# A helical minibinder against a Roseateles PilZ domain

A valine on an exposed β-strand lies near the middle of this site, on a PilZ domain-containing protein from an unclassified Roseateles. Around it runs a partly hydrophobic sheet, bordered by loops, charged side chains and a helix. The binder was a 65-residue protein of two helices. All structures and binding effects described here, however plausible, were computed rather than measured.

Target sequence: MSTEKDDRRSGSRQVLRTKAQLLFQEGLLLEARTLNLSISGMAIVADGPVAPGTTFALRCFLPVAGSKVELVTQARVVHSIFSNAEGGFAIGIVFVKPSVEVLSLISRALGASR

Starting binder sequence: NRKYIIKAMFKALEAVLEARSEAGDGEARKALEELANIMFRLLGRLAREEREEEEEEEEEEEEEQ

Predicted structure:
């Protein structure tokens, strides 16, 4: 489920349903799927809980110009809550120090997912 | 062991991503981006293989009980 506070801070949010992977420093890899995308972050659903404040490497594919483009970037968990509706942990994340190219890619994906 | 190697490679990936965020436009940033993508994919494969080995060990222990 989305939160209004994250939407207000992030600006517009677009539905995005794609596969994602979260890689943590202890070597844990979680498979996940995305729920939505904004310029500053995402909502995702993962099989396990992740503590707020945790930094990790995110991998997902963004729809850009009719193709899927691989995105790998650092992110941080803002909140995590179990969602019966989604069948897993709904996790809000923010991108950490995204490069200009990463931001450009995200912006194009947001335009395409309209 | 493999877990230590994975942890060390994750720290290297973090460093690559940090360097990418500090790089200006040009070949260095593009090279760092490609490197990060490759490292993530390799780390993901290694981590998945490690998990599969652990699951096999757990299944064997459960069958013995």

Each trial made two substitutions in the binder and was compared with the baseline, the best design up to that point.

## The sheet and its rim

In trial 1, introducing Phe10 to Gly and Glu18 to Tyr decreased the predicted affinity, and the variant could not be placed reliably. In the binder's first helix, Phe10 had rested on target Leu23, Phe24 and Gln25, while Glu18 had formed a salt bridge with target Lys97. Glycine offers no side chain and favors helices poorly, and tyrosine lacks the charge, so either could have been responsible.

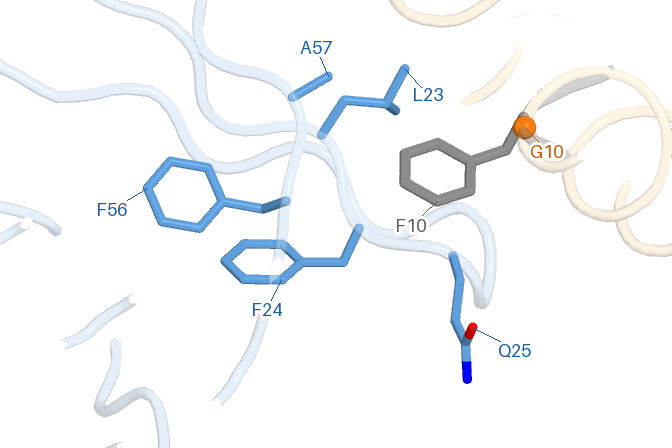
Phe10 to Gly, overlaid on the baseline pose near target Leu23, Phe24 and Gln25, with the old side chain gray, the new residue orange and target residues blue. In every panel, a dashed line is a polar contact in that particular model; the text counts only contacts that most of the models share.

When Arg20 to Lys and Arg48 to Trp were modeled in trial 2, the complex was destabilized and its arrangement became uncertain. Arg20 had hydrogen-bonded to the backbone of target Val72 and lain against target Ser99, whereas Arg48, in the second helix, had only grazed target Gln21 and Leu29. Lysine keeps the charge but may lack the reach for that hydrogen bond.

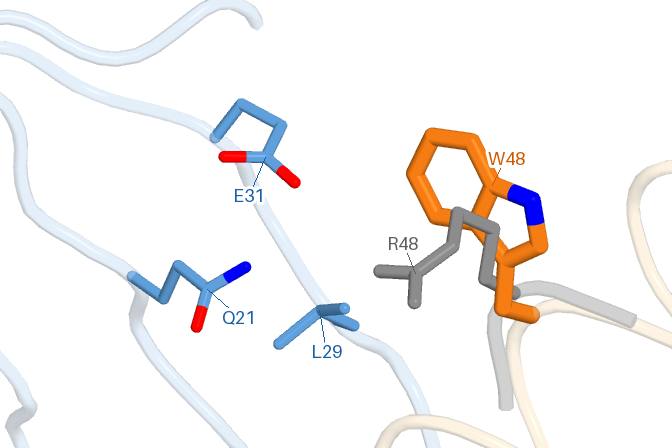
Arg48 to Trp, overlaid on the baseline pose near target Gln21, Leu29 and Glu31.

In trial 3, Arg48 to Glu with Arg51 to Glu produced weaker predicted binding and no dependable docking geometry. Both arginines had made only glancing contact around target Leu29. Added negative charge near target Glu31 may have been repulsive, although the contacts did not establish this.

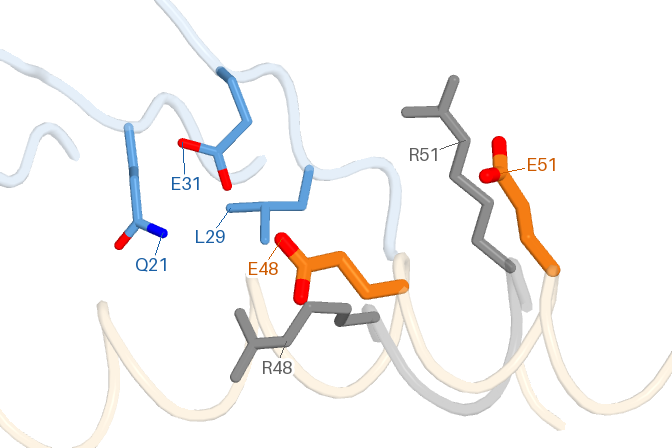
Arg48 to Glu and Arg51 to Glu, overlaid on the baseline pose near target Gln21, Leu29 and Glu31.

## The target helix and neighboring strands

In trial 4, introducing Glu18 to Asp and Glu33 to Tyr greatly increased the predicted affinity. Glu33, in the binder's second helix, had sat close to the like charge of target Glu101. Tyr33 instead packed against target Val102 and Leu105 and hydrogen-bonded to the backbone of target Glu70. Asp18 lost the salt bridge to target Lys97 in this model and just reached target Gln74. Trading repulsion for aromatic packing was a plausible explanation, though neither substitution was tested alone. Both entered the baseline.

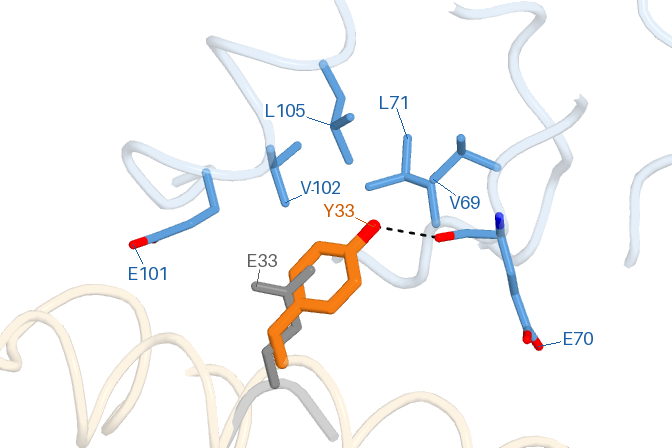
Glu33 to Tyr, with target Glu70, Glu101, Val102 and Leu105.

When Phe10 to Gln and Arg29 to Asn were modeled in trial 5, the complex was severely destabilized, leaving no trustworthy pose. The pair removed the ring beside target Leu23 and the salt bridge from Arg29 to target Glu101. Neutral amides probably replaced neither interaction.

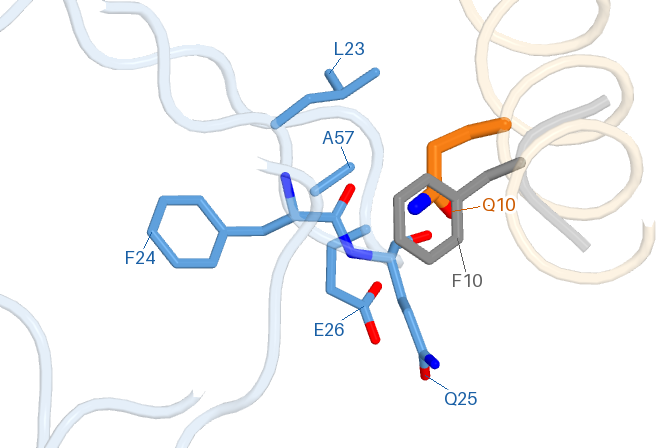
Phe10 to Gln, with target Leu23, Phe24 and Gln25.

In trial 6, Leu17 to Ala with Arg48 to His gave much weaker predicted binding, with the binder's position unresolved. Leu17 had covered target Val72, Thr73 and Gln74, and Arg48 by then formed a salt bridge with target Glu31. Alanine would leave that central strand less covered, and histidine is shorter than arginine and mostly uncharged.

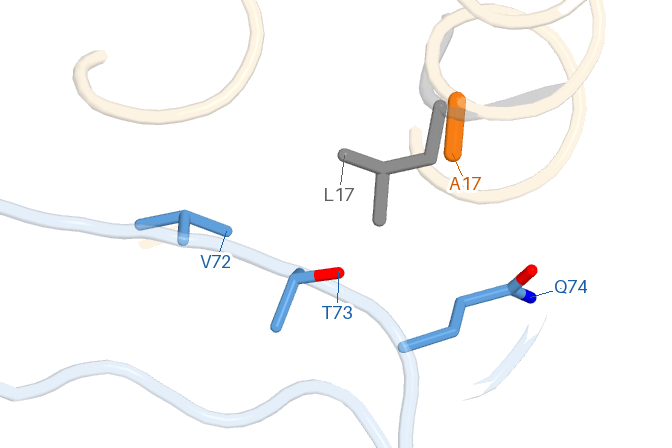
Leu17 to Ala, overlaid on the baseline pose near target Val72, Thr73 and Gln74.

In trial 7, introducing Ala36 to Lys and Leu43 to Phe sharply decreased the predicted affinity, and no convincing complex emerged. Ala36 had lightly touched target Val72, and Leu43 had packed against target Leu23. Both replacements were larger and may have crowded the sheet, with lysine also bringing a charge to a nonpolar spot.

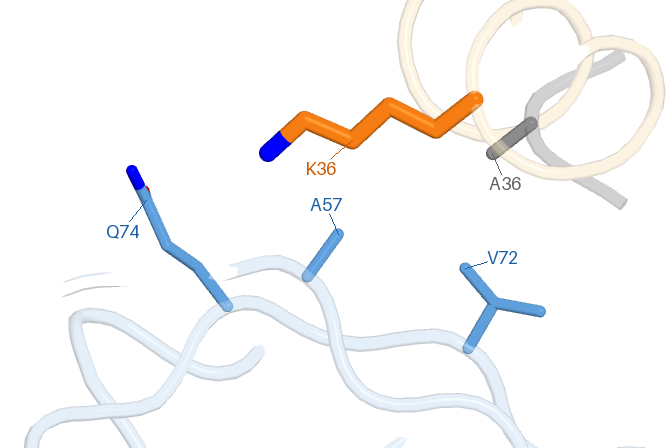
Ala36 to Lys, with target Ala57, Val72 and Gln74.

When Lys30 to Arg and Glu53 to Arg were modeled in trial 8, the complex was stabilized. Neither original residue had touched the target consistently. Arg30 brushed target Glu101, Arg53 remained without a steady partner, and binder Tyr33 gained packing against target Leu71. These modest changes did not clearly explain the gain. Both arginines were carried forward.

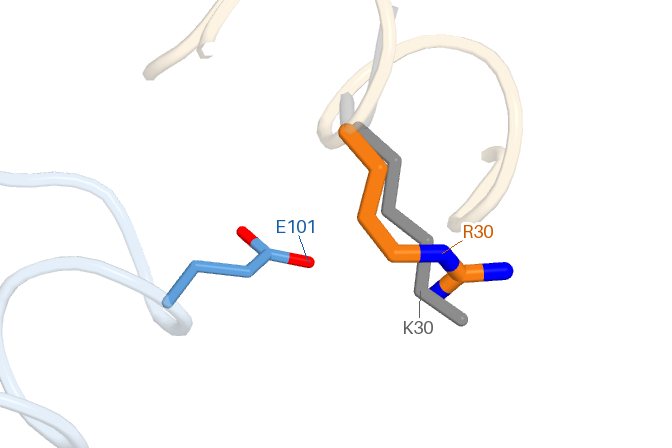
Lys30 to Arg, with target Glu101.

In trial 9, Ile6 to Gln with Arg29 to Lys produced weaker predicted binding. Position 6 stayed in marginal contact around target Gly27. Lys29 still lay against target Glu101 but formed no salt bridge, and binder Arg20, Ser21 and Tyr33 each lost some packing. A positive charge alone appeared insufficient at position 29.

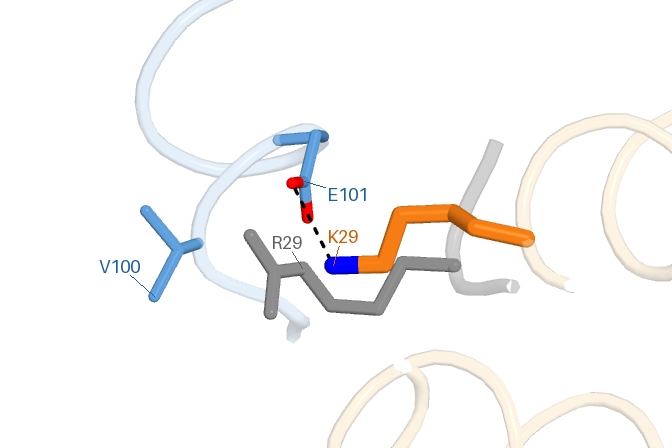
Arg29 to Lys, with target Val100 and Glu101.

## The hairpin loop and the edges of the sheet

In trial 10, introducing Lys7 to Asn and Glu14 to Met into the first helix increased the predicted affinity. Lys7 had only skimmed target Gln25, whereas Asn7 nestled against target Glu26 and hydrogen-bonded to its backbone. Glu14 had scarcely reached target Gln74, whereas Met14 spread across target Phe56, Ala57 and Gln74. Binder Asp18 also gained a hydrogen bond to target Gln74. A short amide suits an exposed loop backbone and flexible methionine suits a shallow nonpolar patch, so both may have contributed. The pair joined the baseline.

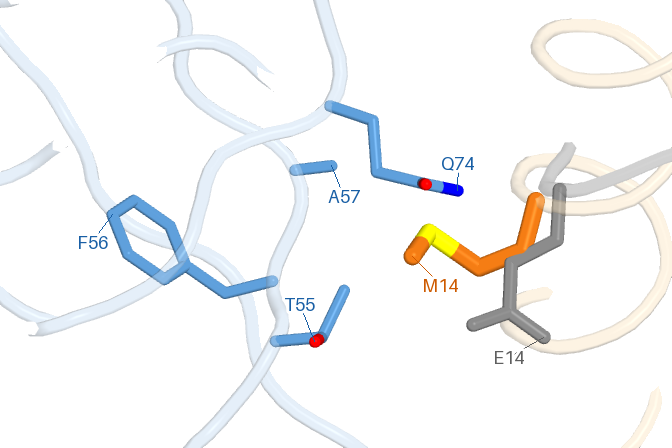
Glu14 to Met, with target Thr55, Phe56, Ala57 and Gln74.

When Arg20 to Ala and Arg51 to Phe were modeled in trial 11, the complex was destabilized. Ala20 lost the hydrogen bond to the backbone of target Val72, and Phe51 gave up faint contacts with target Leu28 and Leu29. Binder Tyr33 and Asn37 picked up contacts with target Val72 as Ala36 lost its own, a rearrangement that apparently did not compensate.

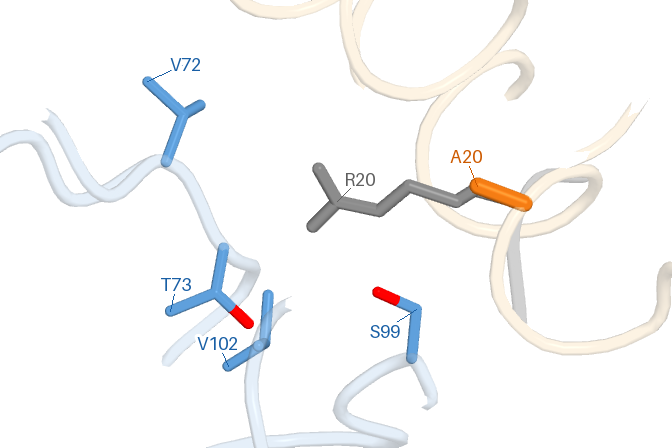
Arg20 to Ala, with target Val72, Thr73, Ser99 and Val102.

In trial 12, Ile6 to Val with Asn7 to Met gave weaker predicted binding. Val6 grazed target Glu26 and Gly27 as isoleucine had. Met7, lacking a polar tip, lost the hydrogen bond and packing at target Glu26, which was the likelier cause.

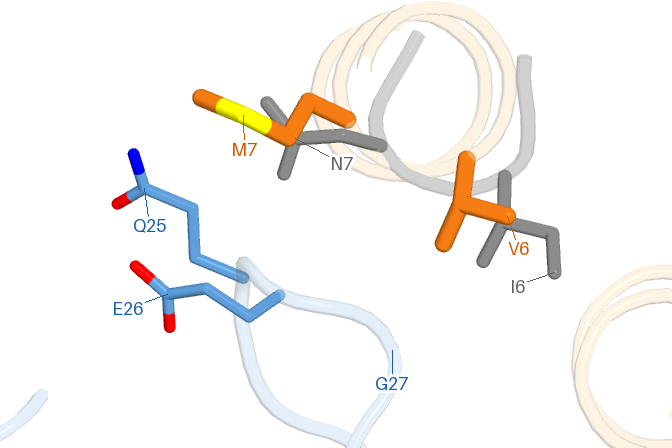
Asn7 to Met and Ile6 to Val, with target Gln25, Glu26 and Gly27.

In trial 13, introducing Arg48 to Gln and Glu61 to Ile left the predicted affinity essentially unchanged, and the baseline was retained. Gln48 lost the salt bridge to target Glu31, while position 61 had no steady target contact in either form. That peripheral bridge therefore seemed dispensable, suggesting that the loss in trial 6 owed more to the change at Leu17.

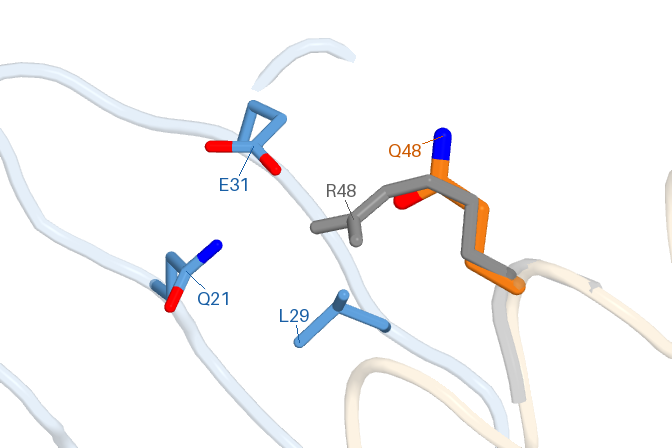
Arg48 to Gln, with target Gln21, Leu29 and Glu31.

When Arg20 to Ala and Glu49 to Ile were modeled in trial 14, the complex was destabilized. Position 49 made no lasting target contact before or after. Ala20 again lost the bond to target Val72, with a rearrangement resembling that of trial 11. The same result with a different accompanying substitution pointed to Arg20.

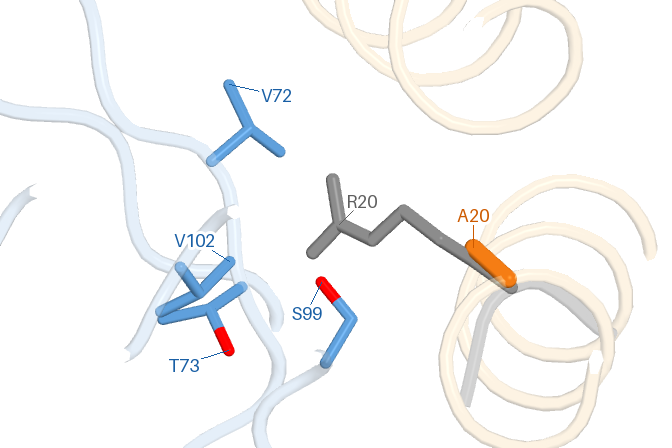
Arg20 to Ala, with target Val72, Thr73, Ser99 and Val102.

## The center of the interface and its flanks

In trial 15, Ala36 to Leu with Arg51 to Val produced far weaker predicted binding and no well-defined pose. Ala36 by then sat snugly against target Val72, while Arg51 was peripheral. Together with the lysine of trial 7, this suggested that position 36 had little room even for a nonpolar side chain.

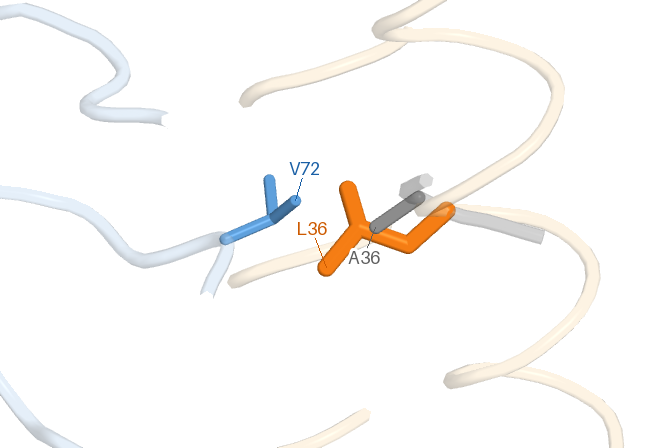
Ala36 to Leu, with target Val72.

In trial 16, introducing Arg29 to Tyr and Phe40 to Leu greatly decreased the predicted affinity, and the binder could not be positioned with confidence. Phe40 had occupied a broad patch formed by target Gln21, Leu23, Leu29, Ala57, Arg59 and Val72. Leucine would probably fill it less completely, and tyrosine could not keep the salt bridge to target Glu101. The two effects could not be separated.

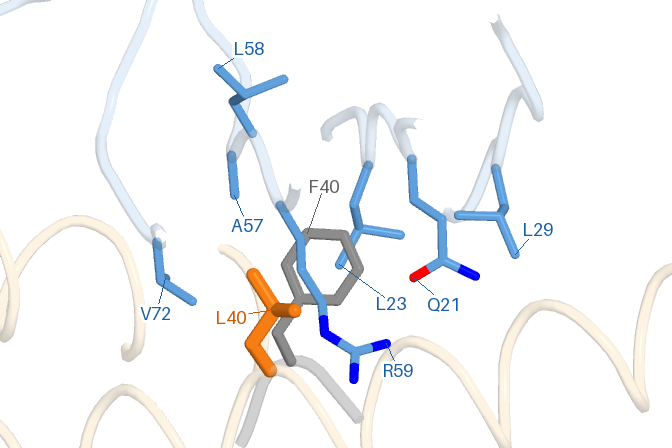
Phe40 to Leu, with target Gln21, Leu23, Leu29, Ala57, Arg59 and Val72.

When Asn7 to Glu and Arg29 to Lys were modeled in trial 17, the complex was destabilized. Glu7 lost the backbone hydrogen bond to target Glu26, consistent with a carboxylate being unable to donate one. Lys29 again touched target Glu101 without forming a salt bridge.

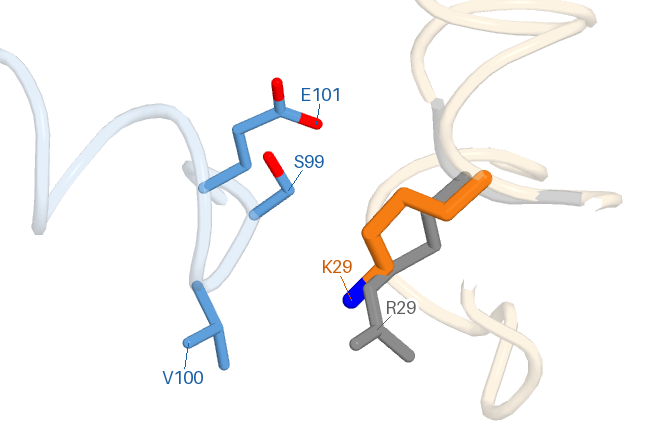
Arg29 to Lys, with target Ser99, Val100 and Glu101.

In trial 18, Lys3 to Arg with Leu17 to Arg gave much weaker predicted binding, and the docking was unreliable. Lys3 had no regular target contact, so the probable cause was a long, charged side chain replacing the leucine over target Val72, Thr73 and Gln74.

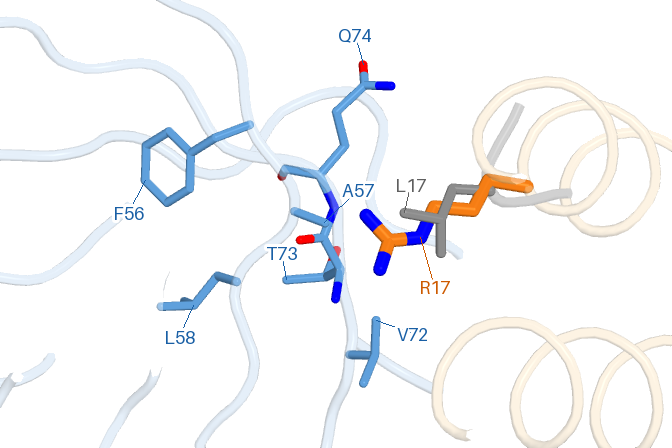
Leu17 to Arg, overlaid on the baseline pose near target Phe56, Val72, Thr73 and Gln74.

In trial 19, introducing Arg20 to Thr and Leu43 to Trp sharply decreased the predicted affinity. Thr20, like alanine, lost the bond to target Val72. Trp43 stayed on target Leu23 and extended to target Gly27, but binder Asn7 and Ala36 lost their packing against target Glu26 and Val72, respectively. The bulky indole may have disturbed the fit, compounding the loss of arginine.

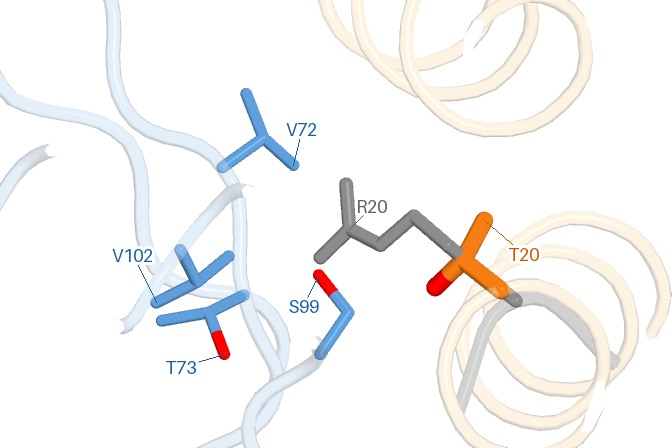
Arg20 to Thr, with target Val72, Thr73, Ser99 and Val102.

## What the predictions favor at this site

The best design was that of trial 10, carrying Lys7 to Asn, Glu14 to Met, Glu18 to Asp, Lys30 to Arg, Glu33 to Tyr and Glu53 to Arg. It was predicted to bind far better than the starting design, through a confidently modeled interface in which Asp18 also formed a salt bridge with target Lys97.

Final binder sequence: NRKYIINAMFKALMAVLDARSEAGDGEARRALYELANIMFRLLGRLAREEREREEEEEEEEEEEQ

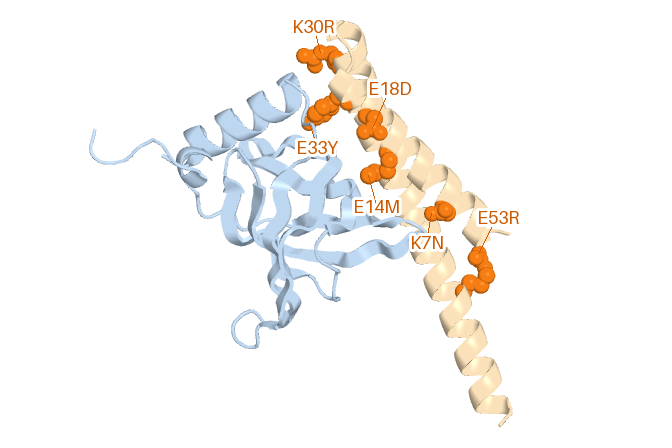
The final complex, with the target pale blue, the binder pale orange and side chains that differ from the start as orange spheres.

Although every substitution was tested in a pair, the predictions favored well-fitted nonpolar cover for the target's sheet: binder Phe10 and Leu43 at target Leu23, Met14 at target Phe56, Leu17 and a small Ala36 at target Val72, and Phe40 across the middle. They also favored tyrosine at binder position 33, reaching both the target helix and the backbone of target Glu70.

Around this core, the models preferred specific polar partners: binder Asn7 for the backbone of target Glu26, Arg20 for the backbone of target Val72, and Arg29 for target Glu101. Binder position 48 tolerated glutamine. The changes to avoid, on these predictions, were added bulk at binder positions 36 and 43, smaller or polar residues at 10 and 17, a smaller one at 40, an acid at 33, and replacement of Asn7, Arg20 or Arg29, even with lysine in place of either arginine.